# Fitting a minibinder to a DUF6398 domain

The site on this DUF6398 domain-containing protein posed a problem of mixed chemistry. Its helices displayed aliphatic and aromatic side chains alongside positively charged ones, so a binder had to cover oily surface while accommodating groups that prefer water. All structures and binding outcomes described here were computed predictions, and none was measured in an experiment.

Target sequence: MKPTVRGERVPAAMQDRYDEIIALTDAFCAQHLTDEYRDLCRRLVATLCRKRPSPLVTGPARSWACGVAYAIGRVNFLFDKSQKPHMRADALCQHFGLSAQTGSAAQDQF

Starting minibinder, 68 residues: QLYFLGELDLDEEGQKEKLKKQIEEIAEKFGGENDIVKHIVEGLIDPIPNKSVRKYLRKPFKKIFEKQ

Modelled complex:
């Protein structure tokens, strides 16, 4: 029997919100990235769900999903064109429909 | 692919510095103006078990973590 991954456990009150946000990051990673990226995004969302209070209770799910995907990508060098997989930061934020200041301000290329 | 989970050997001088640089780029672009980004960066750092590594990585974000 495989134990539940501790990094993906969330409080029961947050389960619906967790499911809502990871539906967005799961779809993004399936379309553009990998299962490994999907699992990293899920772990970060779960970590945020476990905060007291959780910041995830408010705000658009797609803003959170974009920020999560961006942060996981950044620390794994997704935006470096020599990486596999690779994508541009602006394309990542466009997937989630964000071009203003929430997650999208992070996509400004130098 | 490299994870940011705290079980990496982060007392290697090159790896800790590379991670700090990536976190700094997140903060420099967006951290002071966006509560979403602040919370996400905290979520990346908080699971790291080594307190000295957490403190090192939090240096560029102290304004974000305390208040905007």
């Amino acid at each position: 029997m495989k134990p539940t991954v501790r990094g993906e456990r969330v409080p029961a009150a947050m389960q619906d919100r967790y499911d809502e946000i990871i539906a967005l990051t799961d779809a993004f990673c399936a379309q553009h990235l990998t299962d490994e990226y999907r699992d990293l995004c899920r772990r970060l969302v779960a970590t945020l769900c476990r905060k007291r209070p959780s910041p995830l209770v408010t705000g658009p799910a797609r803003s959170w999903a974009c920020g999560v995907a961006y942060a996981i990508g950044r620390v794994n060098f997704l935006f470096d064109k020599s990486q596999k997989p690779h994508m541009r930061a602006d394309a990542l934020c466009q997937h989630f429909g964000l071009s203003a200041q929430t997650g999208s301000a992070a996509q400004d290329q130098f | 692919q490299l994870y940011f989970l705290g079980e990496l050997d982060l007392d290697e001088e090159g790896q800790k510095e590379k991670l700090k640089k990536q976190i700094e780029e997140i903060a420099e672009k967006f951290g002071g103006e966006n509560d979403i980004v602040k919370h996400i960066v905290e979520g990346l750092i908080d699971p790291i078990p080594n307190k000295s590594v957490r403190k090192y990585l939090r240096k560029p974000f102290k304004k974000i973590f305390e208040k905007q």

In the starting model, the binder's second helix laid Leu19, Gln22 and Ile26 along the target from Tyr70 to Phe77, while its Glu25 paired with target Arg74. The third helix gathered Ile36, His39 and Ile40 around target Trp64, paired Glu42 with target Lys51, and set its Leu44 against the target's own Leu44. Each round made replacements in the baseline, meaning the best binder design up to that point.

## The second and third helices

Round 1 changed lysine 18 to histidine, isoleucine 40 to threonine, glycine 43 to phenylalanine and leucine 44 to glutamine. The set was predicted to diminish binding greatly and was discarded. Binder Ile40 had rested on target Trp64, Gly67 and Val68, with binder Gly43 and Leu44 near target Leu44. The variant could not be placed reliably. Making two oily contacts polar while adding a ring at a glycine may have spoiled the fit, but no single replacement could be blamed.

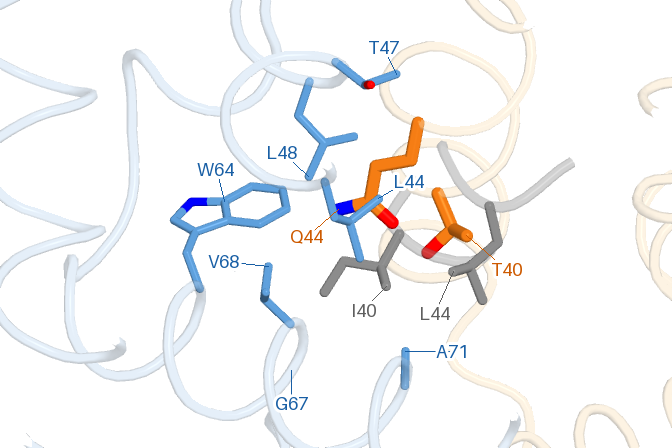
Leucine 44 to glutamine and isoleucine 40 to threonine are laid onto the earlier pose near target Leu44, Trp64 and Val68, with old side chains gray, new ones orange and target residues blue. The close-ups each come from a single predicted structure, whose polar contacts are dashed; only those that persist from model to model count as bonds in the text.

Round 2 changed leucine 19 to valine, which left predicted binding about level and the baseline in place. The shorter side chain no longer reached target Val75. Binder Leu5 and Gln22 made new contacts with that residue, perhaps compensating.

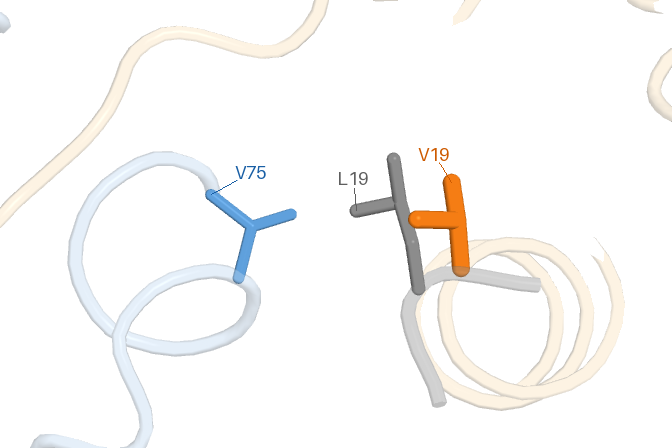
Leucine 19 to valine is shown beside target Val75.

In round 3, glutamine 1 to arginine was expected to make little difference to binding and was not kept. The terminal glutamine had only grazed target Asn76, and arginine found no stable partner. The salt bridge from binder Glu25 to target Arg74 also disappeared, suggesting that it was dispensable.

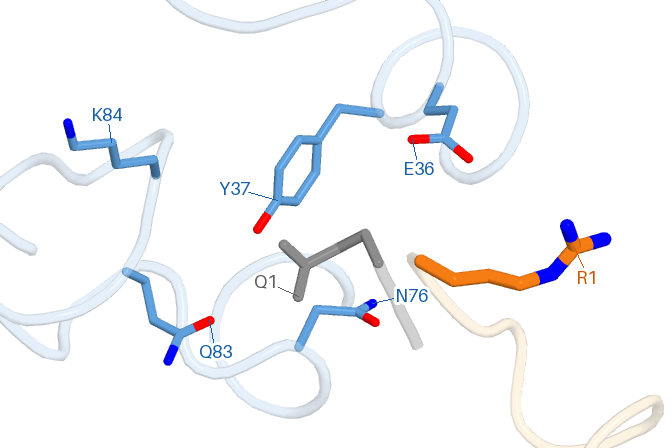
Glutamine 1 to arginine is shown with target Glu36 and Asn76.

Round 4 combined isoleucine 23 to leucine, phenylalanine 30 to tryptophan, isoleucine 36 to leucine and isoleucine 40 to glutamine. The variant was expected to be a much weaker binder and was dropped. Binder Ile23 had made no lasting contact, Phe30 had brushed target Tyr70, and Ile36 and Ile40 had covered target Trp64. With no trustworthy bound structure, the new contacts were unknown. As in round 1, a polar residue at position 40 was a plausible culprit.

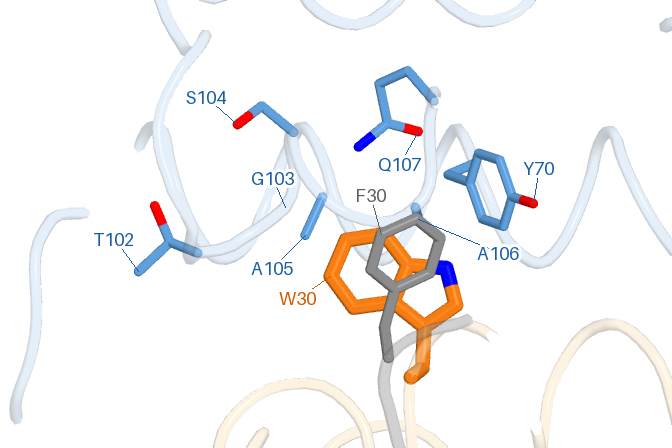
Phenylalanine 30 to tryptophan is laid onto the earlier pose near target Tyr70 and Gln107.

Round 5 changed leucine 19 to asparagine, was predicted to diminish binding, and was set aside. Contact with target Val75 vanished, although binder Lys29 gained contacts with target Tyr70 and Thr102. Valine had lost the same contact harmlessly, so the difference may have lain in asparagine's polarity or in the lack of compensating contacts around target Val75.

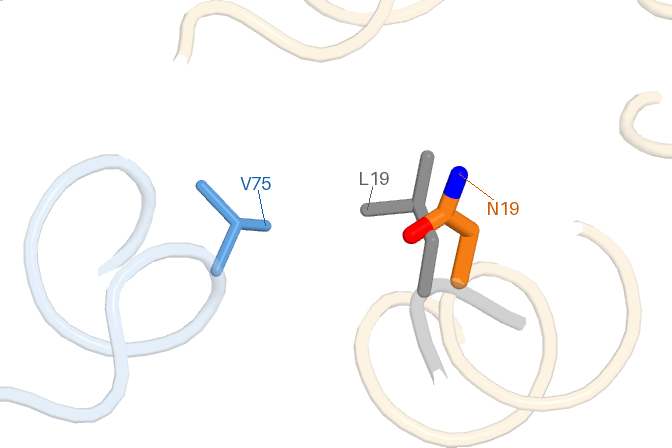
Leucine 19 to asparagine is shown beside target Val75.

Round 6 changed glutamine 1 to asparagine, isoleucine 26 to valine, lysine 29 to glutamate and asparagine 34 to phenylalanine. A weaker binder was expected, so the baseline stood. Binder Val26 met target Tyr70, Ala71 and Arg74 as isoleucine had, and Glu29 newly leaned on that tyrosine. Binder Asn1 only skimmed the target, and Phe34 found no partner. Thinner packing at 26 or a carboxylate against the ring might have been responsible, but the contacts did not settle it.

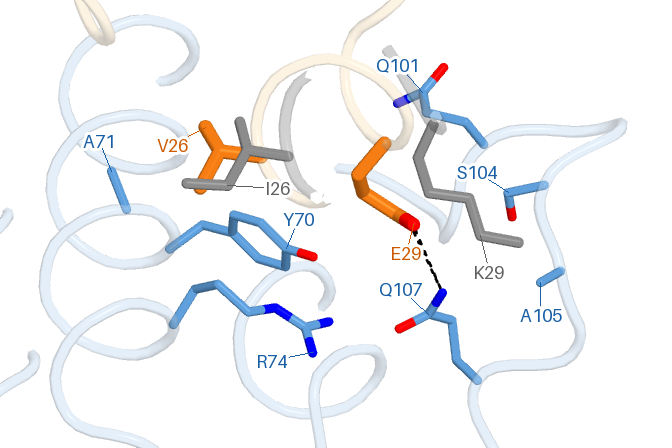
Isoleucine 26 to valine and lysine 29 to glutamate are shown with target Tyr70, Ala71 and Arg74.

## Around the target's Leu40 and Tyr70

Round 7 changed phenylalanine 4 to methionine and leucine 5 to tryptophan, with no appreciable shift in predicted binding. Neither original residue in the first helix had held a steady contact. Now Met4 lay against target Leu40 and Arg43, and Trp5 against target Leu40, Leu44 and Ile72. Extra contact did not by itself make a better design, and neither replacement was kept.

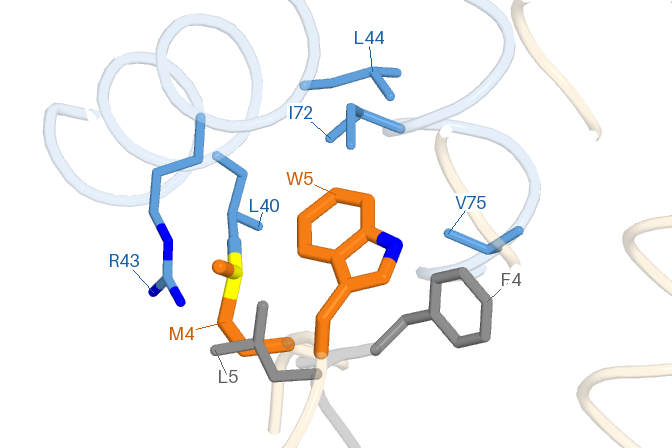
Phenylalanine 4 to methionine and leucine 5 to tryptophan are shown with target Leu40, Arg43, Leu44 and Ile72.

Round 8 brought glutamine 1 to leucine, glutamate 25 to glutamine, isoleucine 26 to phenylalanine and leucine 44 to phenylalanine. This design was expected to bind about as well as the baseline, which stayed. Binder Phe26 kept isoleucine's partners, and Phe44 extended its reach to target Ala71, Ile72 and Val75. Neutral Gln25 touched target Arg74 without a salt bridge. Gains and losses may have cancelled, or each may have mattered little.

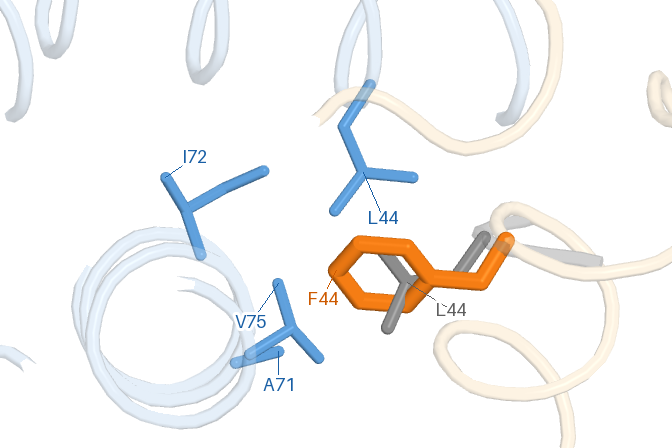
Leucine 44 to phenylalanine is shown with target Leu44, Ala71, Ile72 and Val75.

In round 9, glutamine 1 to histidine and glutamate 25 to aspartate left predicted binding essentially unchanged and were not adopted. The binder's first residue remained marginal, now near target Glu36. Aspartate, though shorter than glutamate, preserved the charge pairing with target Arg74.

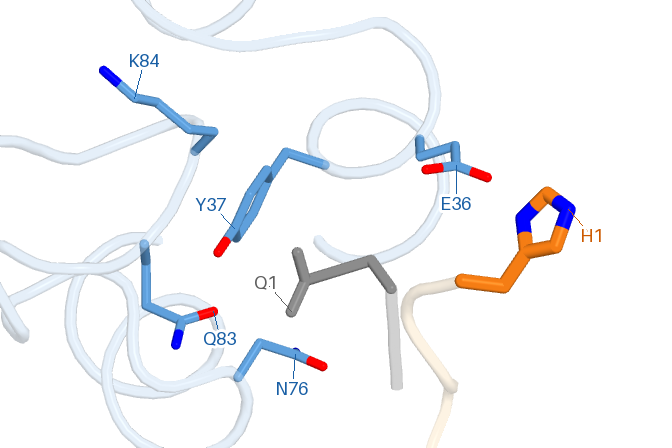
Glutamine 1 to histidine is shown with target Glu36 and Asn76.

Round 10 changed lysine 29 to phenylalanine and was predicted to boost binding. In the baseline, this second-helix lysine had no settled partner, whereas the ring nestled among target Tyr70, Ala89, Cys93 and Ala100. Neighbouring binder Phe30 also gained contact with target Gly67. An uncharged aromatic group probably suited this largely nonpolar patch by shielding it from water. As the only replacement, Phe29 earned the credit and entered the baseline.

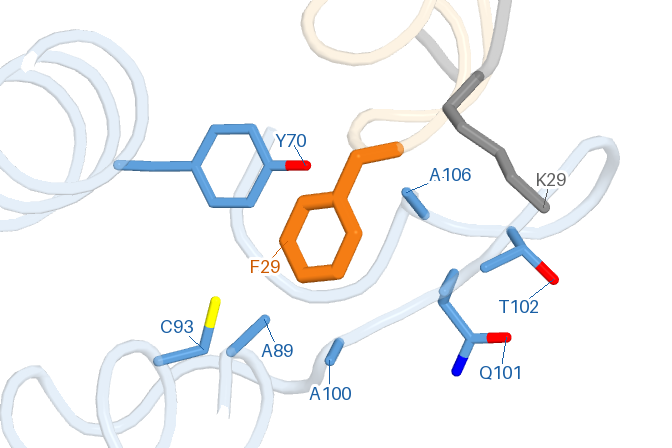
Lysine 29 to phenylalanine is shown with target Tyr70, Ala89, Cys93 and Ala100.

## The Trp64 and Lys51 side, and the first helix

Round 11 changed glycine 31 to alanine, aspartate 35 to asparagine, isoleucine 36 to threonine and glutamate 42 to arginine. The result was expected to be a weaker binder and was rejected. Binder Thr36 retained target Trp64 but lost target Phe110. Target Lys51 lost both its salt bridge to binder position 42 and its hydrogen bond to binder His39. Since positions 31 and 35 made little contact, charge reversal and reduced packing seemed the likelier causes.

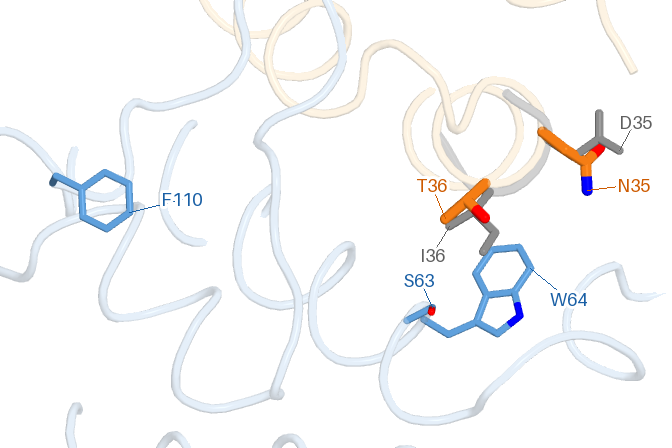
Isoleucine 36 to threonine and aspartate 35 to asparagine are shown with target Ser63, Trp64 and Phe110.

In round 12, phenylalanine 4 to isoleucine was predicted neither to boost nor to diminish binding. In the current baseline's model, binder Phe4 spanned target Leu40, Arg43, Leu44 and Ile72, of which isoleucine reached only the first. That broad coverage appeared unnecessary, though phenylalanine stayed.

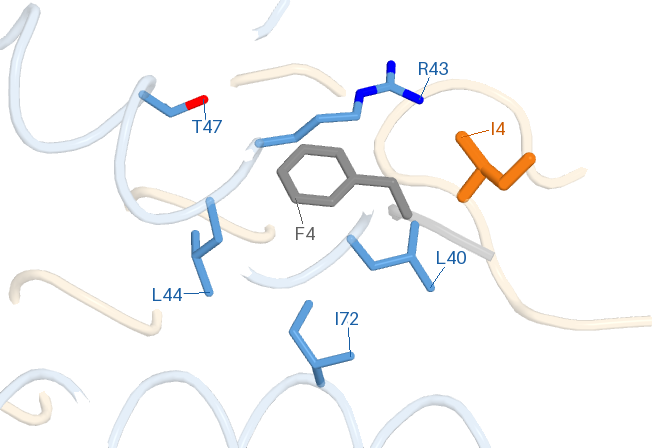
Phenylalanine 4 to isoleucine is shown with target Leu40, Arg43, Leu44 and Ile72.

Round 13 combined leucine 5 to phenylalanine, lysine 18 to glutamate, isoleucine 36 to leucine and glutamate 42 to tyrosine. Predicted binding held steady, as did the baseline. Binder Phe5 still met target Val75 and Leu36 still covered target Trp64, while Glu18 drew back from target Phe77. Binder Tyr42 gave up the salt bridge to target Lys51, hinting that losing this pair was easier to tolerate than reversing the charge.

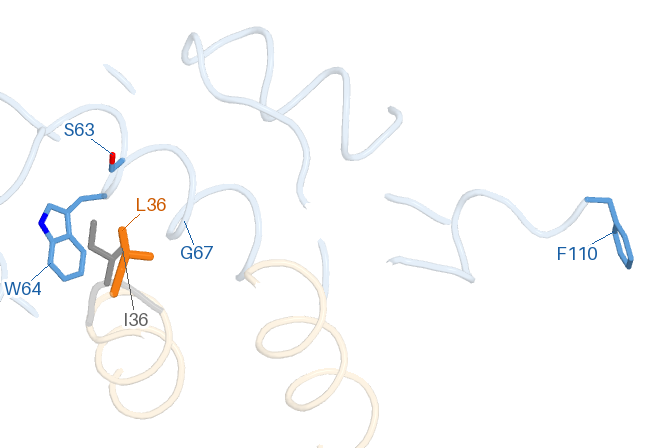
Isoleucine 36 to leucine is shown with target Ser63, Trp64 and Phe110.

Round 14 changed isoleucine 40 to leucine, giving a design expected to bind comparably, which was not carried forward. Leucine held onto target Gly67 and Val68 but released Trp64. Beside rounds 1 and 4, this suggested that nonpolar character mattered more here than exact shape.

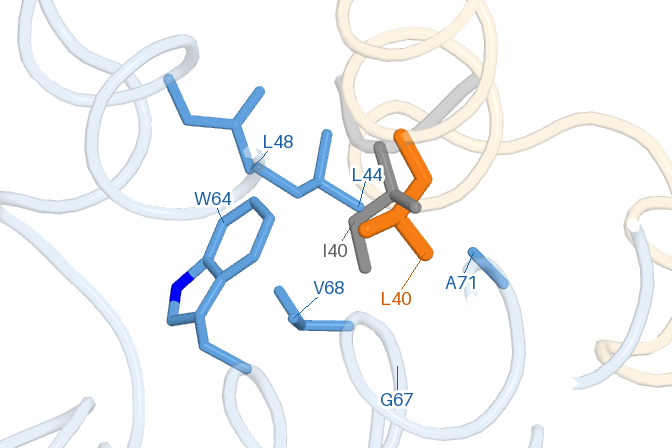
Isoleucine 40 to leucine is shown with target Trp64, Gly67 and Val68.

## Along the target's Arg74 to Phe77

Round 15 changed tyrosine 3 to phenylalanine and proline 47 to leucine. The pair was predicted to boost binding greatly and joined the baseline. Binder position 3 kept its backbone hydrogen bond to target Asn76, which needed no hydroxyl. Where proline had scarcely reached target Thr47, leucine settled on target Leu44, and binder Phe4 and Leu44 gained contact with target Val75. Removing proline, which cannot donate a backbone hydrogen bond, may also have steadied the third helix, but neither replacement was tested alone.

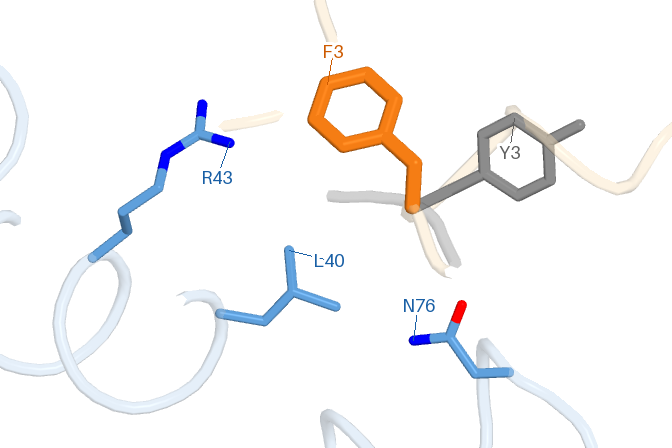
Tyrosine 3 to phenylalanine is shown with target Leu40, Arg43 and Asn76.

Round 16 changed glutamine 1 to glutamate, leucine 19 to glutamine, glutamate 25 to isoleucine and glutamate 42 to lysine. Together they were predicted to diminish binding and were dropped. Binder Glu1 gained a backbone hydrogen bond to target Glu36, and position 19 stayed at the fringe of target Val75. Both salt bridges disappeared, however: binder Ile25 merely rested on target Arg74, and Lys42 sat close to target Lys51. Repulsion between the lysines plausibly contributed.

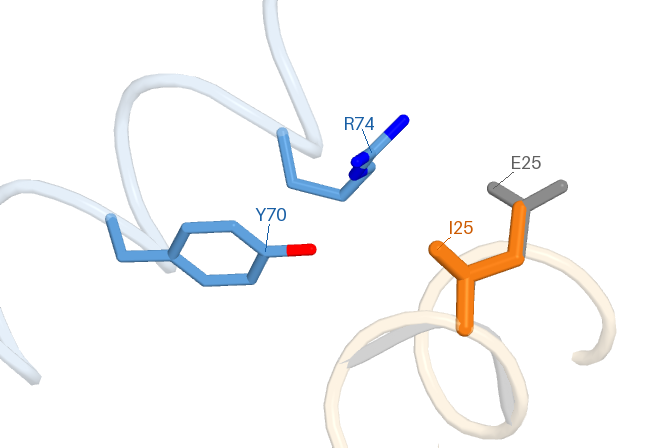
Glutamate 25 to isoleucine is shown with target Tyr70 and Arg74.

Round 17 changed glutamine 1 to serine, glutamate 7 to leucine, lysine 18 to phenylalanine and glycine 32 to proline. The variant was expected to be a stronger binder and became the baseline. Binder Lys18 had lain on target Phe77, and the new ring covered both that residue and target Val75. This wider nonpolar contact offered the most visible explanation. The other three new residues made no persistent contact, but could have influenced the binder's fold.

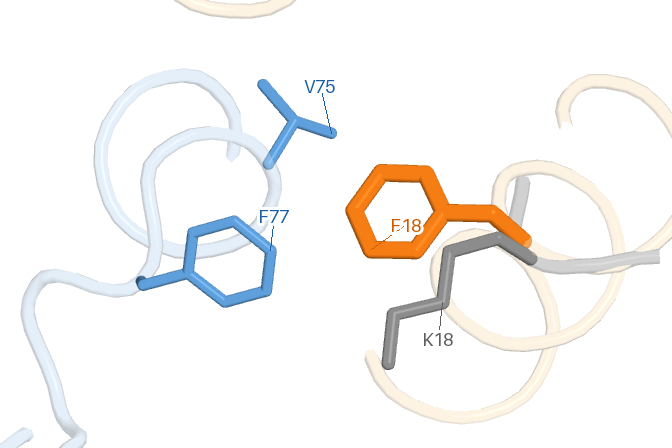
Lysine 18 to phenylalanine is shown with target Val75 and Phe77.

Round 18 changed phenylalanine 3 to leucine, phenylalanine 18 to lysine, glutamine 22 to tryptophan and glutamate 42 to phenylalanine. A far weaker binder was expected, and the baseline remained. Binder Leu3 hardly reached target Asn76, Lys18 left target Val75 and Phe77, and Phe42 could not form a salt bridge with target Lys51. Binder Trp22 added contact with target Phe77, but either its bulk was unwelcome or the gain seemingly fell short of the losses.

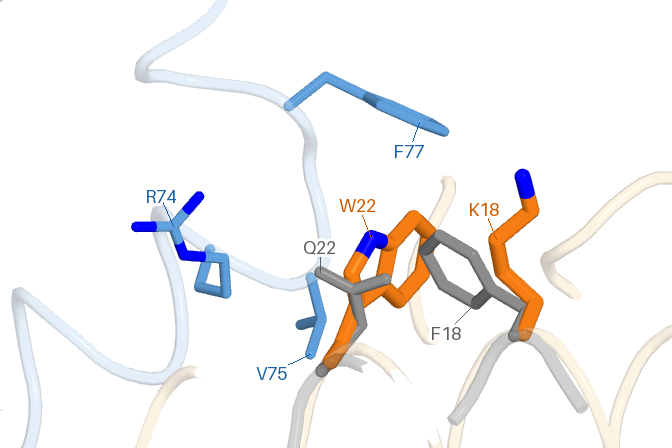
Glutamine 22 to tryptophan and phenylalanine 18 to lysine are shown with target Arg74, Val75 and Phe77.

## The whole interface

The best design emerged from round 17 and was expected to be a much stronger binder than the start, with a confidently modelled interface. It carried the new residues Ser1, Phe3, Leu7, Phe18, Phe29, Pro32 and Leu47.

Final sequence: SLFFLGLLDLDEEGQKEFLKKQIEEIAEFFGPENDIVKHIVEGLIDLIPNKSVRKYLRKPFKKIFEKQ

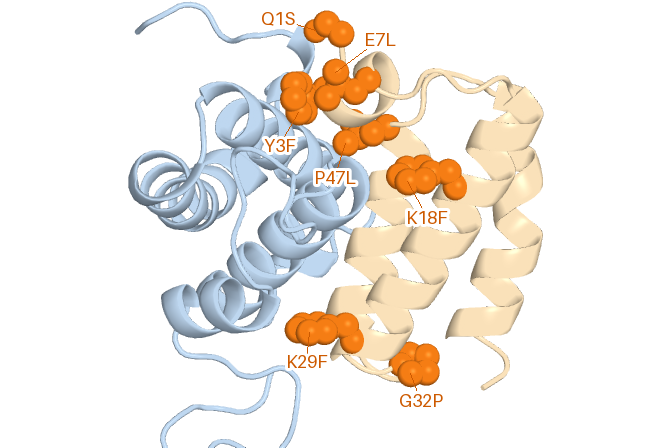
The final complex shows the target in pale blue and the binder in pale orange, with side chains that differ from the start as orange spheres.

The predictions favored a nonpolar binder face, with Ile26 on target Tyr70 and Ala71, isoleucine or leucine at 36 and 40 near target Trp64 and Val68, and a hydrophobic residue at 44. The clearest addition was an aromatic ring at binder position 29, among target Tyr70, Ala89, Cys93 and Ala100. Binder Phe18 over target Val75 and Phe77, Leu47 on target Leu44, and Phe3 beside target Asn76 were also favored, though only within groups of replacements.

Opposite target Lys51, binder position 42 was suited by glutamate and tolerated tyrosine, while the salt bridge from position 25 appeared optional. The predictions argued against asparagine at 19 and, less directly, against polar residues at 36 or 40 and a positive charge at 42. They favored extra bulk only at selected nonpolar patches, since larger side chains elsewhere could add contacts without improving predicted binding.